# Side-chain swaps in a nanobody against a Mesorhizobium DUF982 protein

A histidine on a helix, near a phenylalanine and a run of acidic side chains, marked the site examined on the target, a DUF982 domain-containing protein from Mesorhizobium. The binder was a 120-residue nanobody with binding loops CDR1, CDR2 and CDR3.

Target sequence: MSYRTFDRPVLVKNGEFVQEIGCLDDAFDFFEEWPRERRGPIFETAFRACQRAHDGQVPLTVARDAVAGFARSVKILQDPLAQFPWMDGTRSGRGGVTA

Starting nanobody: EVQLVESGGGLVQPGGSLTLSCAASGFTFRFRTMAWYRQAPGKKRELVAGIDSYGRIEYDDSVKGRFTISRDNAKNSVYLQMNSLRAEDTAVYYCARISRRYSGVALAVWGQGTLVTVSS

This is the structural model for those sequences.
């Protein structure tokens, strides 16, 4: 099956593994597996954004960013390019990246 | 709770027709990829037809031109119209909701199945 894919996947923690959410079908699968009792307003906003993107009412990037925002709010978001720079800083003892 | 309930199976003569139905509940049906699989005795479960959330369709080569998959999002239902049935179509037919959580890995939720027997 061919789906429009996100320009950048959303990477989330799933135990010891990283789950890739790379399209709307992946996002809906992720939402449906999320516990019902933990579905607050941020969840609902992300779910609705993905529904609207599916229907062509908002760009796919809006849906992708909403999924990422939800993942951040529940502290499972992974960013493979922005790994913990603060953990080993050379400047004032913080993670050091030269700006 | 996610449920997929198949119906419409039965005994039919070669060359005959049947329509299978799958009623879905417990999830937002219109956004999900759905499929029919079948399993004959002693064989692996195999894909028959799939239909995605935009209505795009794929068929196994063995059923092209004879089977038609469709969906009705208002009724949360998937159908399989089977025409020109042959003895090798005898199997338990399963409705499935397809998930792809990682590239190249497919997960599914299955119905209980409905038996189709094609014999004289």
């Amino acid at each position: 099956m061919s789906y429009r894919t996100f320009d950048r996947p959303v990477l989330v923690k799933n135990g010891e593994f990283v789950q890739e959410i790379g399209c709307l079908d992946d996002a809906f699968d992720f939402f449906e597996e999320w516990p019902r009792e933990r579905r607050g307003p941020i969840f609902e906003t992300a779910f609705r954004a993905c529904q609207r993107a599916h229907d062509g009412q908002v760009p796919l990037t809006v849906a992708r960013d909403a999924v990422a925002g939800f993942a951040r709010s529940v502290k499972i978001l992974q960013d493979p390019l922005a790994q913990f720079p603060w953990m080993d800083g050379t400047r004032s003892g913080r993670g050091g990246v030269t700006a | 709770e996610v449920q997929l309930v198949e119906s419409g199976g039965g005994l039919v003569q070669p060359g005959g027709s049947l329509t299978l139905s799958c009623a879905a509940s417990g999830f937002t049906f219109r956004f999900r990829t759905m499929a029919w699989y079948r399993q004959a005795p002693g064989k692996k479960r195999e894909l028959v037809a799939g239909i995605d959330s935009y209505g795009r369709i794929e068929y196994d080569d063995s059923v092209k031109g004879r089977f038609t998959i469709s969906r009705d999002n208002a009724k949360n239902s998937v159908y399989l119209q089977m025409n020109s049935l042959r003895a090798e179509d005898t199997a338990v037919y399963y409705c499935a909701r397809i998930s792809r959580r990682y590239s190249g890995v497919a997960l599914a939720v299955w119905g209980q199945g409905t038996l189709v027997t094609v014999s004289s």

All structures and outcomes were computed rather than measured, and real binding may differ. Residues were numbered sequentially along each chain, not by an antibody scheme. Each candidate was built on and compared with the incumbent, the best design so far.

## p.Phe31Trp + p.Arg56Leu + p.Arg101Tyr

Next to the starting design, this candidate was predicted to bind worse. Binder Phe31 in CDR1 had rested against target Phe28, Gln51 and His54, while Arg56 in CDR2 had only grazed the target. Arg101 in CDR3 had hydrogen-bonded to target Gln19 and formed salt bridges with Asp29 and Glu33. The candidate could not be placed reliably, so crowding by tryptophan and loss of positive charge were only possible explanations.

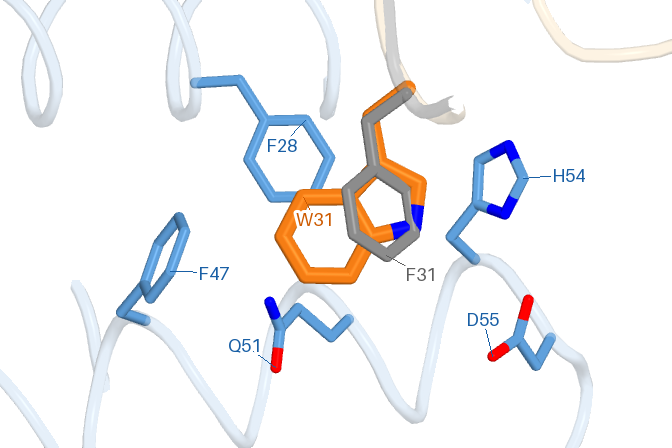
Binder swap p.Phe31Trp laid onto the earlier pose, with the old side chain gray, the new one orange and target residues, including Phe28, Gln51 and His54, blue. Throughout, dashed lines are the polar contacts of just the one model drawn; some don't hold up in repeat predictions, and the text doesn't count them.

## p.Arg30His + p.Ile51Glu + p.Ser99Arg

Following these swaps, predicted binding was essentially unaltered, and the incumbent stayed. Binder position 30 in CDR1 lost its salt bridge to target Asp55, and position 51 in CDR2 lost a faint contact with target Met1. In CDR3, Arg99 replaced serine's hydrogen bond to target Asp29 with a salt bridge and lay against Asp25. Gains and losses may have cancelled.

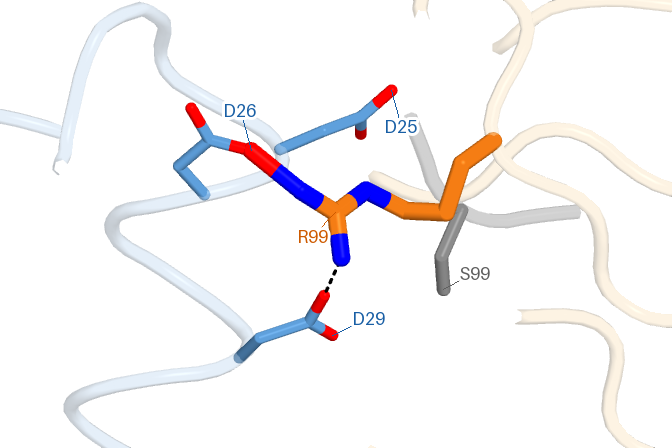
Binder swap p.Ser99Arg near target Asp25, Asp26 and Asp29, with the old binder laid onto the new pose.

## p.Arg32Tyr + p.Arg56Ser

This pair was modelled as an affinity-reducing change. Binder Arg32 in CDR1 had paired with target Asp25, Asp29 and Glu32 and leaned on Phe28, whereas binder Arg56 had been peripheral. No dependable complex emerged. Removing a cation from that acidic cluster seemed the likelier cause, although the swaps were not separated.

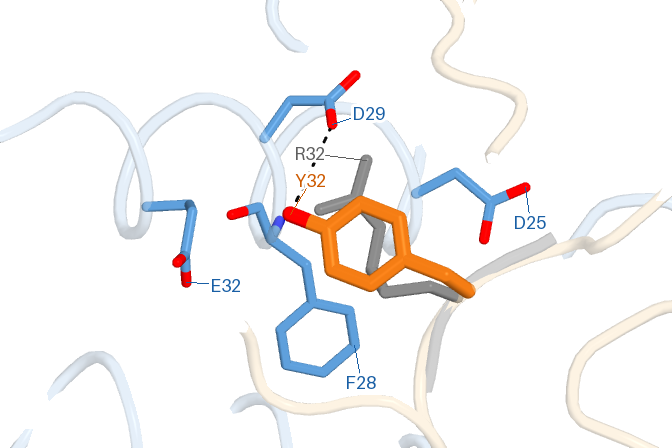
Binder swap p.Arg32Tyr with target Asp25, Phe28, Asp29 and Glu32.

## p.Ile51Met + p.Arg56Leu + p.Arg101Tyr

Under these swaps, computed affinity moved downward. Binder Ile51 and Arg56 had merely brushed the target's N-terminus, and the new arrangement was uncertain. Tyrosine could not reproduce the salt bridges from binder Arg101 to target Asp29 and Glu33. Both candidates carrying it had fared worse, but both also carried Leu56, which left the cause unresolved.

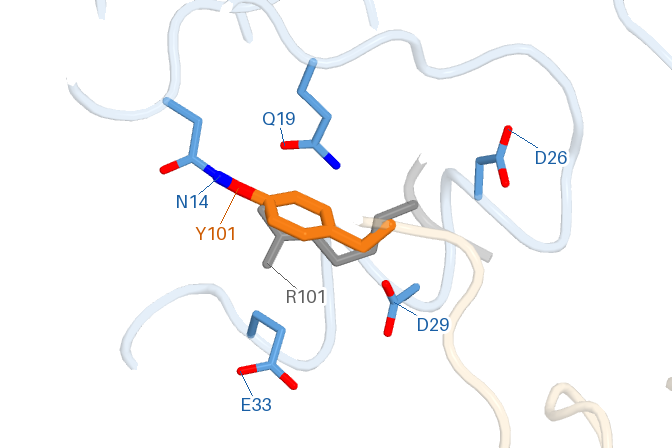
Binder swap p.Arg101Tyr beside target Gln19, Asp29 and Glu33.

## p.Thr28Ala + p.Thr33Ser + p.Glu58Asp

With these swaps in place, the binder was expected to bind far better, and it became the incumbent. Each shortened a side chain. In CDR1, Ala28 kept light contact with target Glu32 and Phe47, while Ser33 gave up packing against target Met1 and skimmed Asp25. Asp58 in CDR2 also left target Met1.

The new interactions lay elsewhere. The backbone of binder Gly26 hydrogen-bonded to target Arg36, and binder Arg100 gained a backbone hydrogen bond to target Asp25 and a salt bridge to Asp26. Binder Arg101 lost its bridge to target Asp29. The smaller residues may together have let the loops settle more favorably.

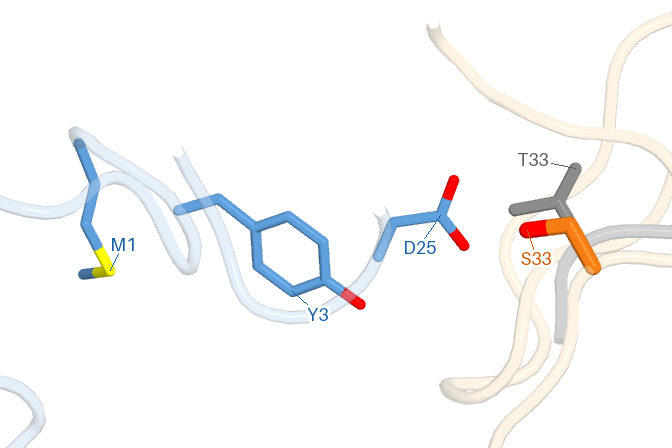
Binder swap p.Thr33Ser near target Met1, Tyr3 and Asp25.

## p.Arg32Lys + p.Tyr54Phe + p.Arg97Asn

Compared with the new incumbent, this candidate was predicted to bind far worse. Binder Arg32 had formed a salt bridge with target Asp29, and Arg97 in CDR3 with target Glu32. Tyr54 in CDR2 had lain against target Arg4 and His54, hydrogen-bonding to the histidine's backbone. Phenylalanine lacked the hydroxyl and asparagine the charge, but without a trustworthy structure neither loss could be singled out.

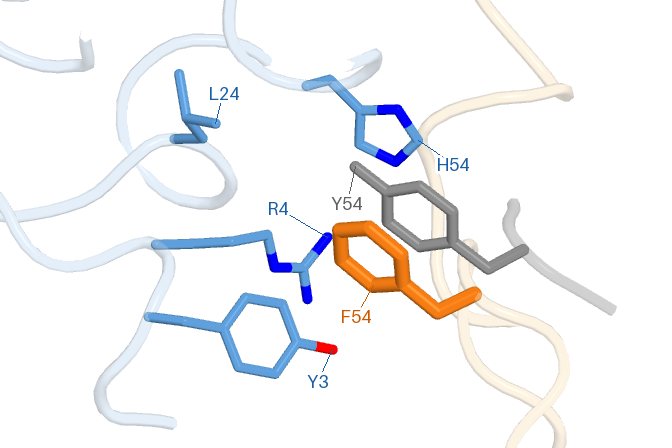
Binder swap p.Tyr54Phe with target Tyr3, Arg4, Leu24 and His54.

## p.Phe31Asp + p.Arg32Lys

Following these CDR1 swaps, modelled binding was greatly reduced. Both original residues had packed against target Phe28, and the candidate found no well-defined placement. Aspartate put a negative charge where a nonpolar ring had been, close to an acidic surface. Lysine kept the positive charge but lacked arginine's flat, multiply hydrogen-bonding guanidinium group. Either could have contributed.

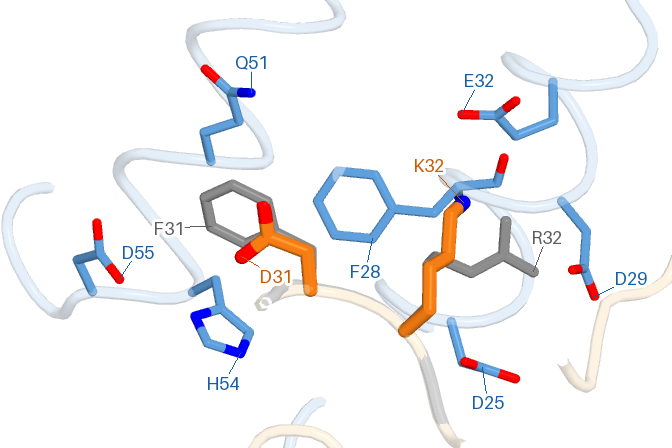
Binder swaps p.Phe31Asp + p.Arg32Lys laid onto the earlier pose, near target Phe28, Asp29 and His54.

## p.Phe27Tyr + p.Arg32Tyr + p.Leu107Phe

In the computed complex, this combination was affinity-reducing. The binder shifted, and its Tyr32 packed against target Phe28 and Glu32 and hydrogen-bonded to the Phe28 backbone, without arginine's salt bridge to target Asp29. Binder Arg100 moved its salt bridge from target Asp26 to Asp25 and lost its backbone hydrogen bond. Tyr27 in CDR1 and Phe107 in CDR3 remained marginal. Aromatic packing apparently did not compensate for the lost charge.

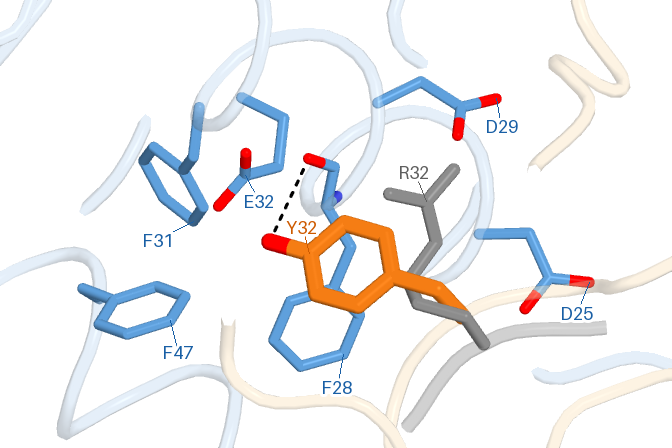
Binder swap p.Arg32Tyr among target Phe28, Asp29 and Glu32.

## p.Arg30Lys + p.Ile98Trp + p.Ser99Gln

Under these swaps, predicted affinity fell sharply. Binder Arg30 had paired with target Asp55, while in CDR3 Ile98 had grazed target Asp25 and Ser99 had hydrogen-bonded to target Asp29. Enlarging neighboring residues may have disturbed that loop, but the candidate's geometry was too uncertain to tell.

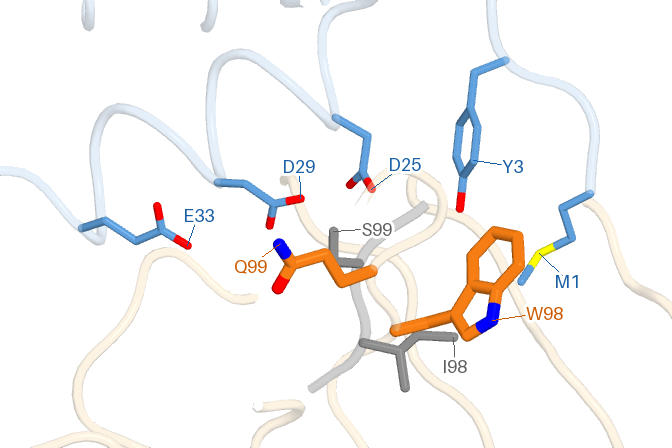
Binder swaps p.Ile98Trp + p.Ser99Gln near target Asp25, Asp29 and Glu33.

## p.Ala28Lys + p.Arg32Tyr

With this CDR1 pair in place, the binder was expected to bind far worse. No convincing pose was obtained. Tyrosine again removed the charge that had faced target Asp29, and the long lysine may have fitted poorly where alanine had just reached target Glu32 and Phe47.

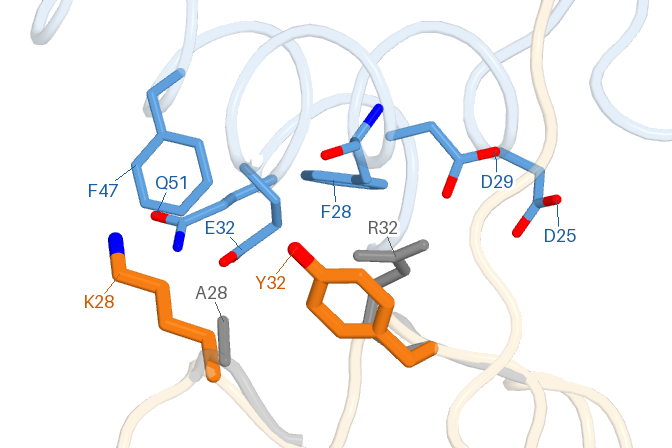
Binder swaps p.Ala28Lys + p.Arg32Tyr laid onto the earlier pose, near target Asp29, Glu32 and Phe47.

## p.Gly26Asp + p.Arg30Asn + p.Tyr54Asp

Next to the incumbent, this candidate was modelled as binding far worse. Binder position 26 in CDR1, previously hydrogen-bonded to target Arg36, now held a carboxylate near target Glu32. Binder Asn30 lost contact with target Asp55, and binder Asp54 traded tyrosine's packing and hydrogen bond for a salt bridge to target Arg4. In the shifted pose, binder Val2 and Phe27 gained packing against target Glu32. Charge repulsion and the lost contacts with target His54 plausibly outweighed these additions.

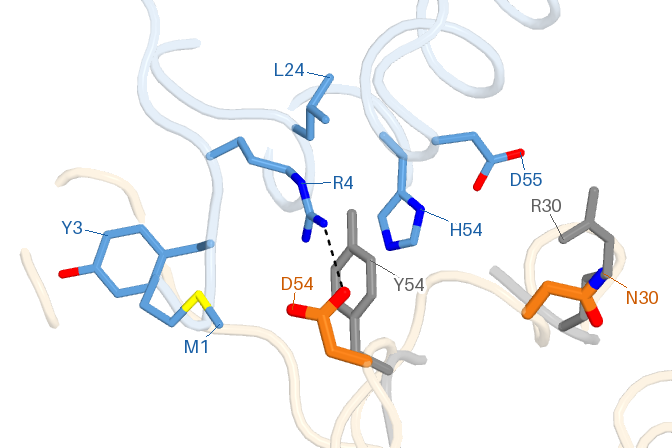
Binder swaps p.Arg30Asn + p.Tyr54Asp with target Arg4, His54 and Asp55.

## p.Ser99Arg + p.Leu107Arg

Following these CDR3 swaps, predicted binding was enhanced, and both were carried forward. Binder Arg99 formed salt bridges with target Asp25, Asp26 and Asp29. Binder Arg107 also paired with Asp29, whereas leucine had only skimmed target Glu33. The binder repositioned: its Arg97 gained a bridge to target Asp29, while its Gly26 and Arg100 lost their links to target Arg36 and Asp26, respectively. Added positive charge probably suited this acidic helix, though neither swap was tested alone.

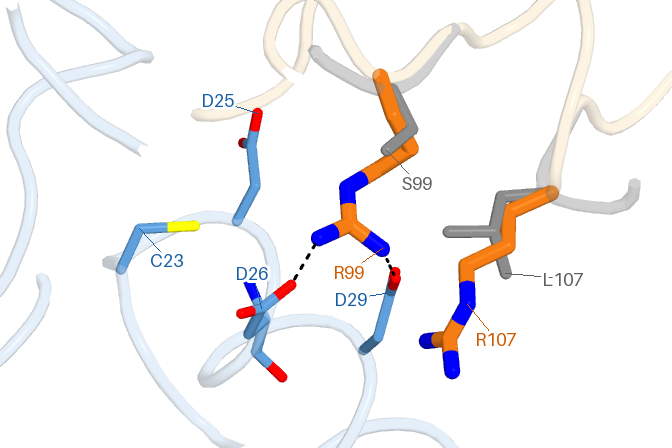
Binder swaps p.Ser99Arg + p.Leu107Arg near target Asp25, Asp26 and Asp29, with the old binder laid onto the new pose.

## p.Asp58Glu + p.Arg99Ser + p.Ala106Val

This set was computed to be affinity-enhancing, and the candidate became the incumbent. Binder position 99 surrendered its salt bridges and regained serine's hydrogen bond to target Asp29. Neither the restored Glu58 in CDR2 nor Val106 in CDR3 held a consistent target contact. Elsewhere, binder Ala28 settled against target Phe47, and binder Arg101 stopped packing against target Tyr3, lay along Asp26 and paired with Asp29. Neighboring arginines may have made Arg99 dispensable, but the contacts at the swapped positions did not explain the gain.

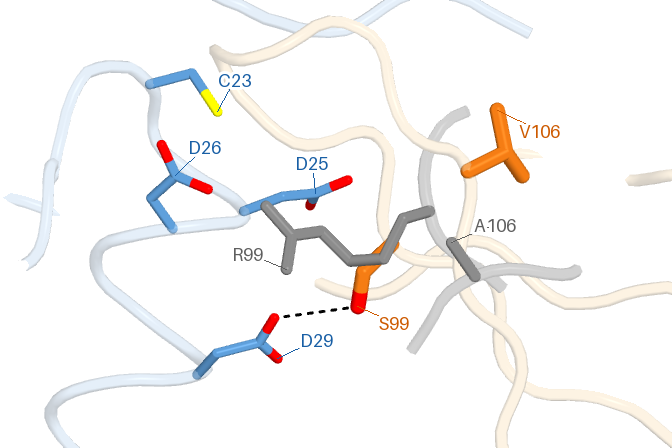
Binder swaps p.Arg99Ser + p.Ala106Val with target Cys23, Asp25, Asp26 and Asp29.

## p.Arg32Asn + p.Ala35Phe + p.Ser99Thr

Under these swaps, modelled affinity dropped steeply. Short, neutral Asn32 on the binder lost the salt bridges to target Asp25 and Asp29 and scarcely reached Phe28. Binder Thr99 hydrogen-bonded to target Glu33 instead of Asp29, and Phe35 in CDR1 stayed out of contact. The pose changed, adding CDR1 backbone hydrogen bonds to target Glu32 and Arg36 but breaking the one from binder Arg100 to target Asp25. Losing Arg32 was a likely cause, although bulky Phe35 could have acted indirectly.

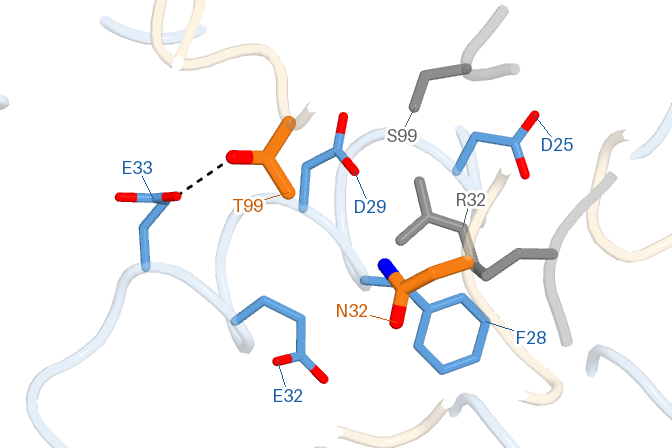
Binder swaps p.Arg32Asn + p.Ser99Thr near target Asp25, Phe28, Asp29 and Glu33.

## p.Ser53Arg + p.Glu58Leu + p.Ser99Arg

With these swaps in place, the binder was expected to bind far worse. Ser53 in CDR2 had sat against target His54 and hydrogen-bonded to it, while binder Glu58 had had no stable partner. The new complex could not be placed with confidence. Because binder Arg99 had been tolerated earlier, suspicion fell mainly on a long arginine crowding the histidine.

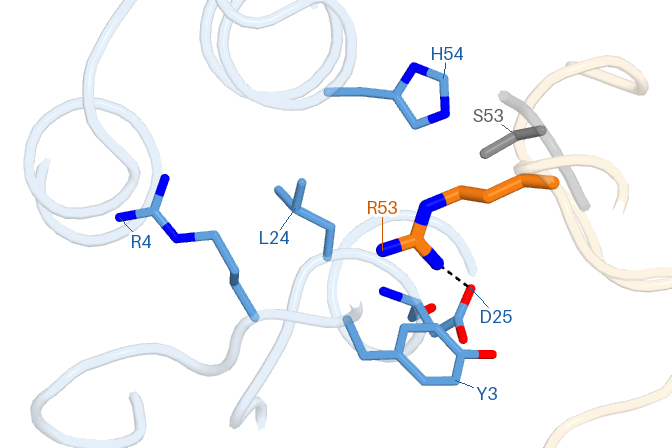
Binder swap p.Ser53Arg beside target Arg4, Leu24, Asp25 and His54.

## p.Phe31Ile + p.Arg56Ser

Next to the incumbent, this candidate was predicted to bind about equally well, and it was not adopted. Binder Ile31 still packed against target Phe28 and His54, though no longer Gln51. Binder Ser56 lost arginine's hydrogen bond to target Ser2, and binder Ala28 ceased packing against target Phe47. These contacts appeared dispensable, and an aliphatic side chain seemed sufficient at binder position 31.

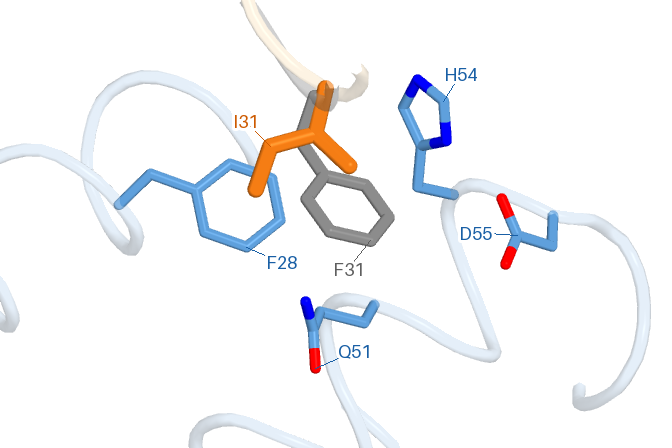
Binder swap p.Phe31Ile with target Phe28, Gln51, His54 and Asp55.

## p.Thr28Ala + p.Thr33Ser + p.Ala106Val + p.Leu107Arg

The overall best design carried these net changes and was predicted, with a confidently modelled interface, to bind far better than the start. Binder positions 58 and 99 had returned to their original residues.

Final nanobody: EVQLVESGGGLVQPGGSLTLSCAASGFAFRFRSMAWYRQAPGKKRELVAGIDSYGRIEYDDSVKGRFTISRDNAKNSVYLQMNSLRAEDTAVYYCARISRRYSGVVRAVWGQGTLVTVSS

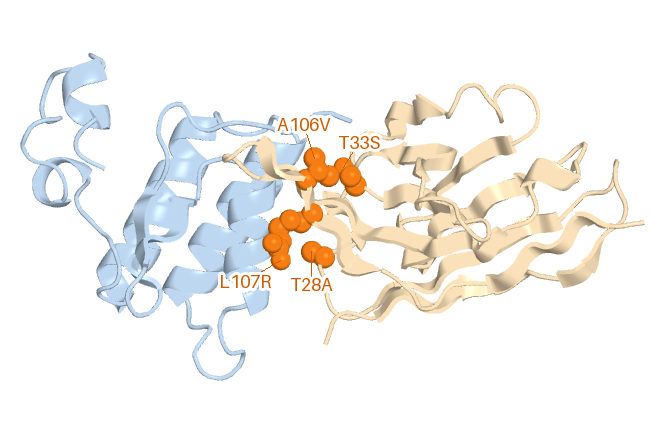
The whole final complex, with the target pale blue, the binder pale orange and side chains that differ from the start as orange spheres.

The predictions favored a binder that presented arginines to the target's acidic helix. Binder Arg32 paired with target Asp25 and Asp29, binder Arg97 with Asp29 and Glu32, and binder Arg101 with Asp26 and Asp29. Every candidate that replaced Arg32 fared worse, even with lysine, although other swaps always accompanied it. Binder Arg107 arrived with an improvement, yet serine sufficed at position 99. Binder Arg100 and Tyr102 added packing and backbone hydrogen bonds to target Asp25 and Asp26, respectively.

Around target His54, the predictions favored phenylalanine or isoleucine at binder position 31, a small hydrogen-bonding serine at 53 and tyrosine at 54. Small residues at binder positions 28 and 33 accompanied the largest gain, while the arginines at 30 and 56 appeared replaceable in some combinations. The changes to avoid, all inferred from grouped swaps, were removing the binder's Arg32, Arg97 or Arg101, placing aspartate at its positions 26, 31 or 54, and adding bulk at 28, 53 or 98.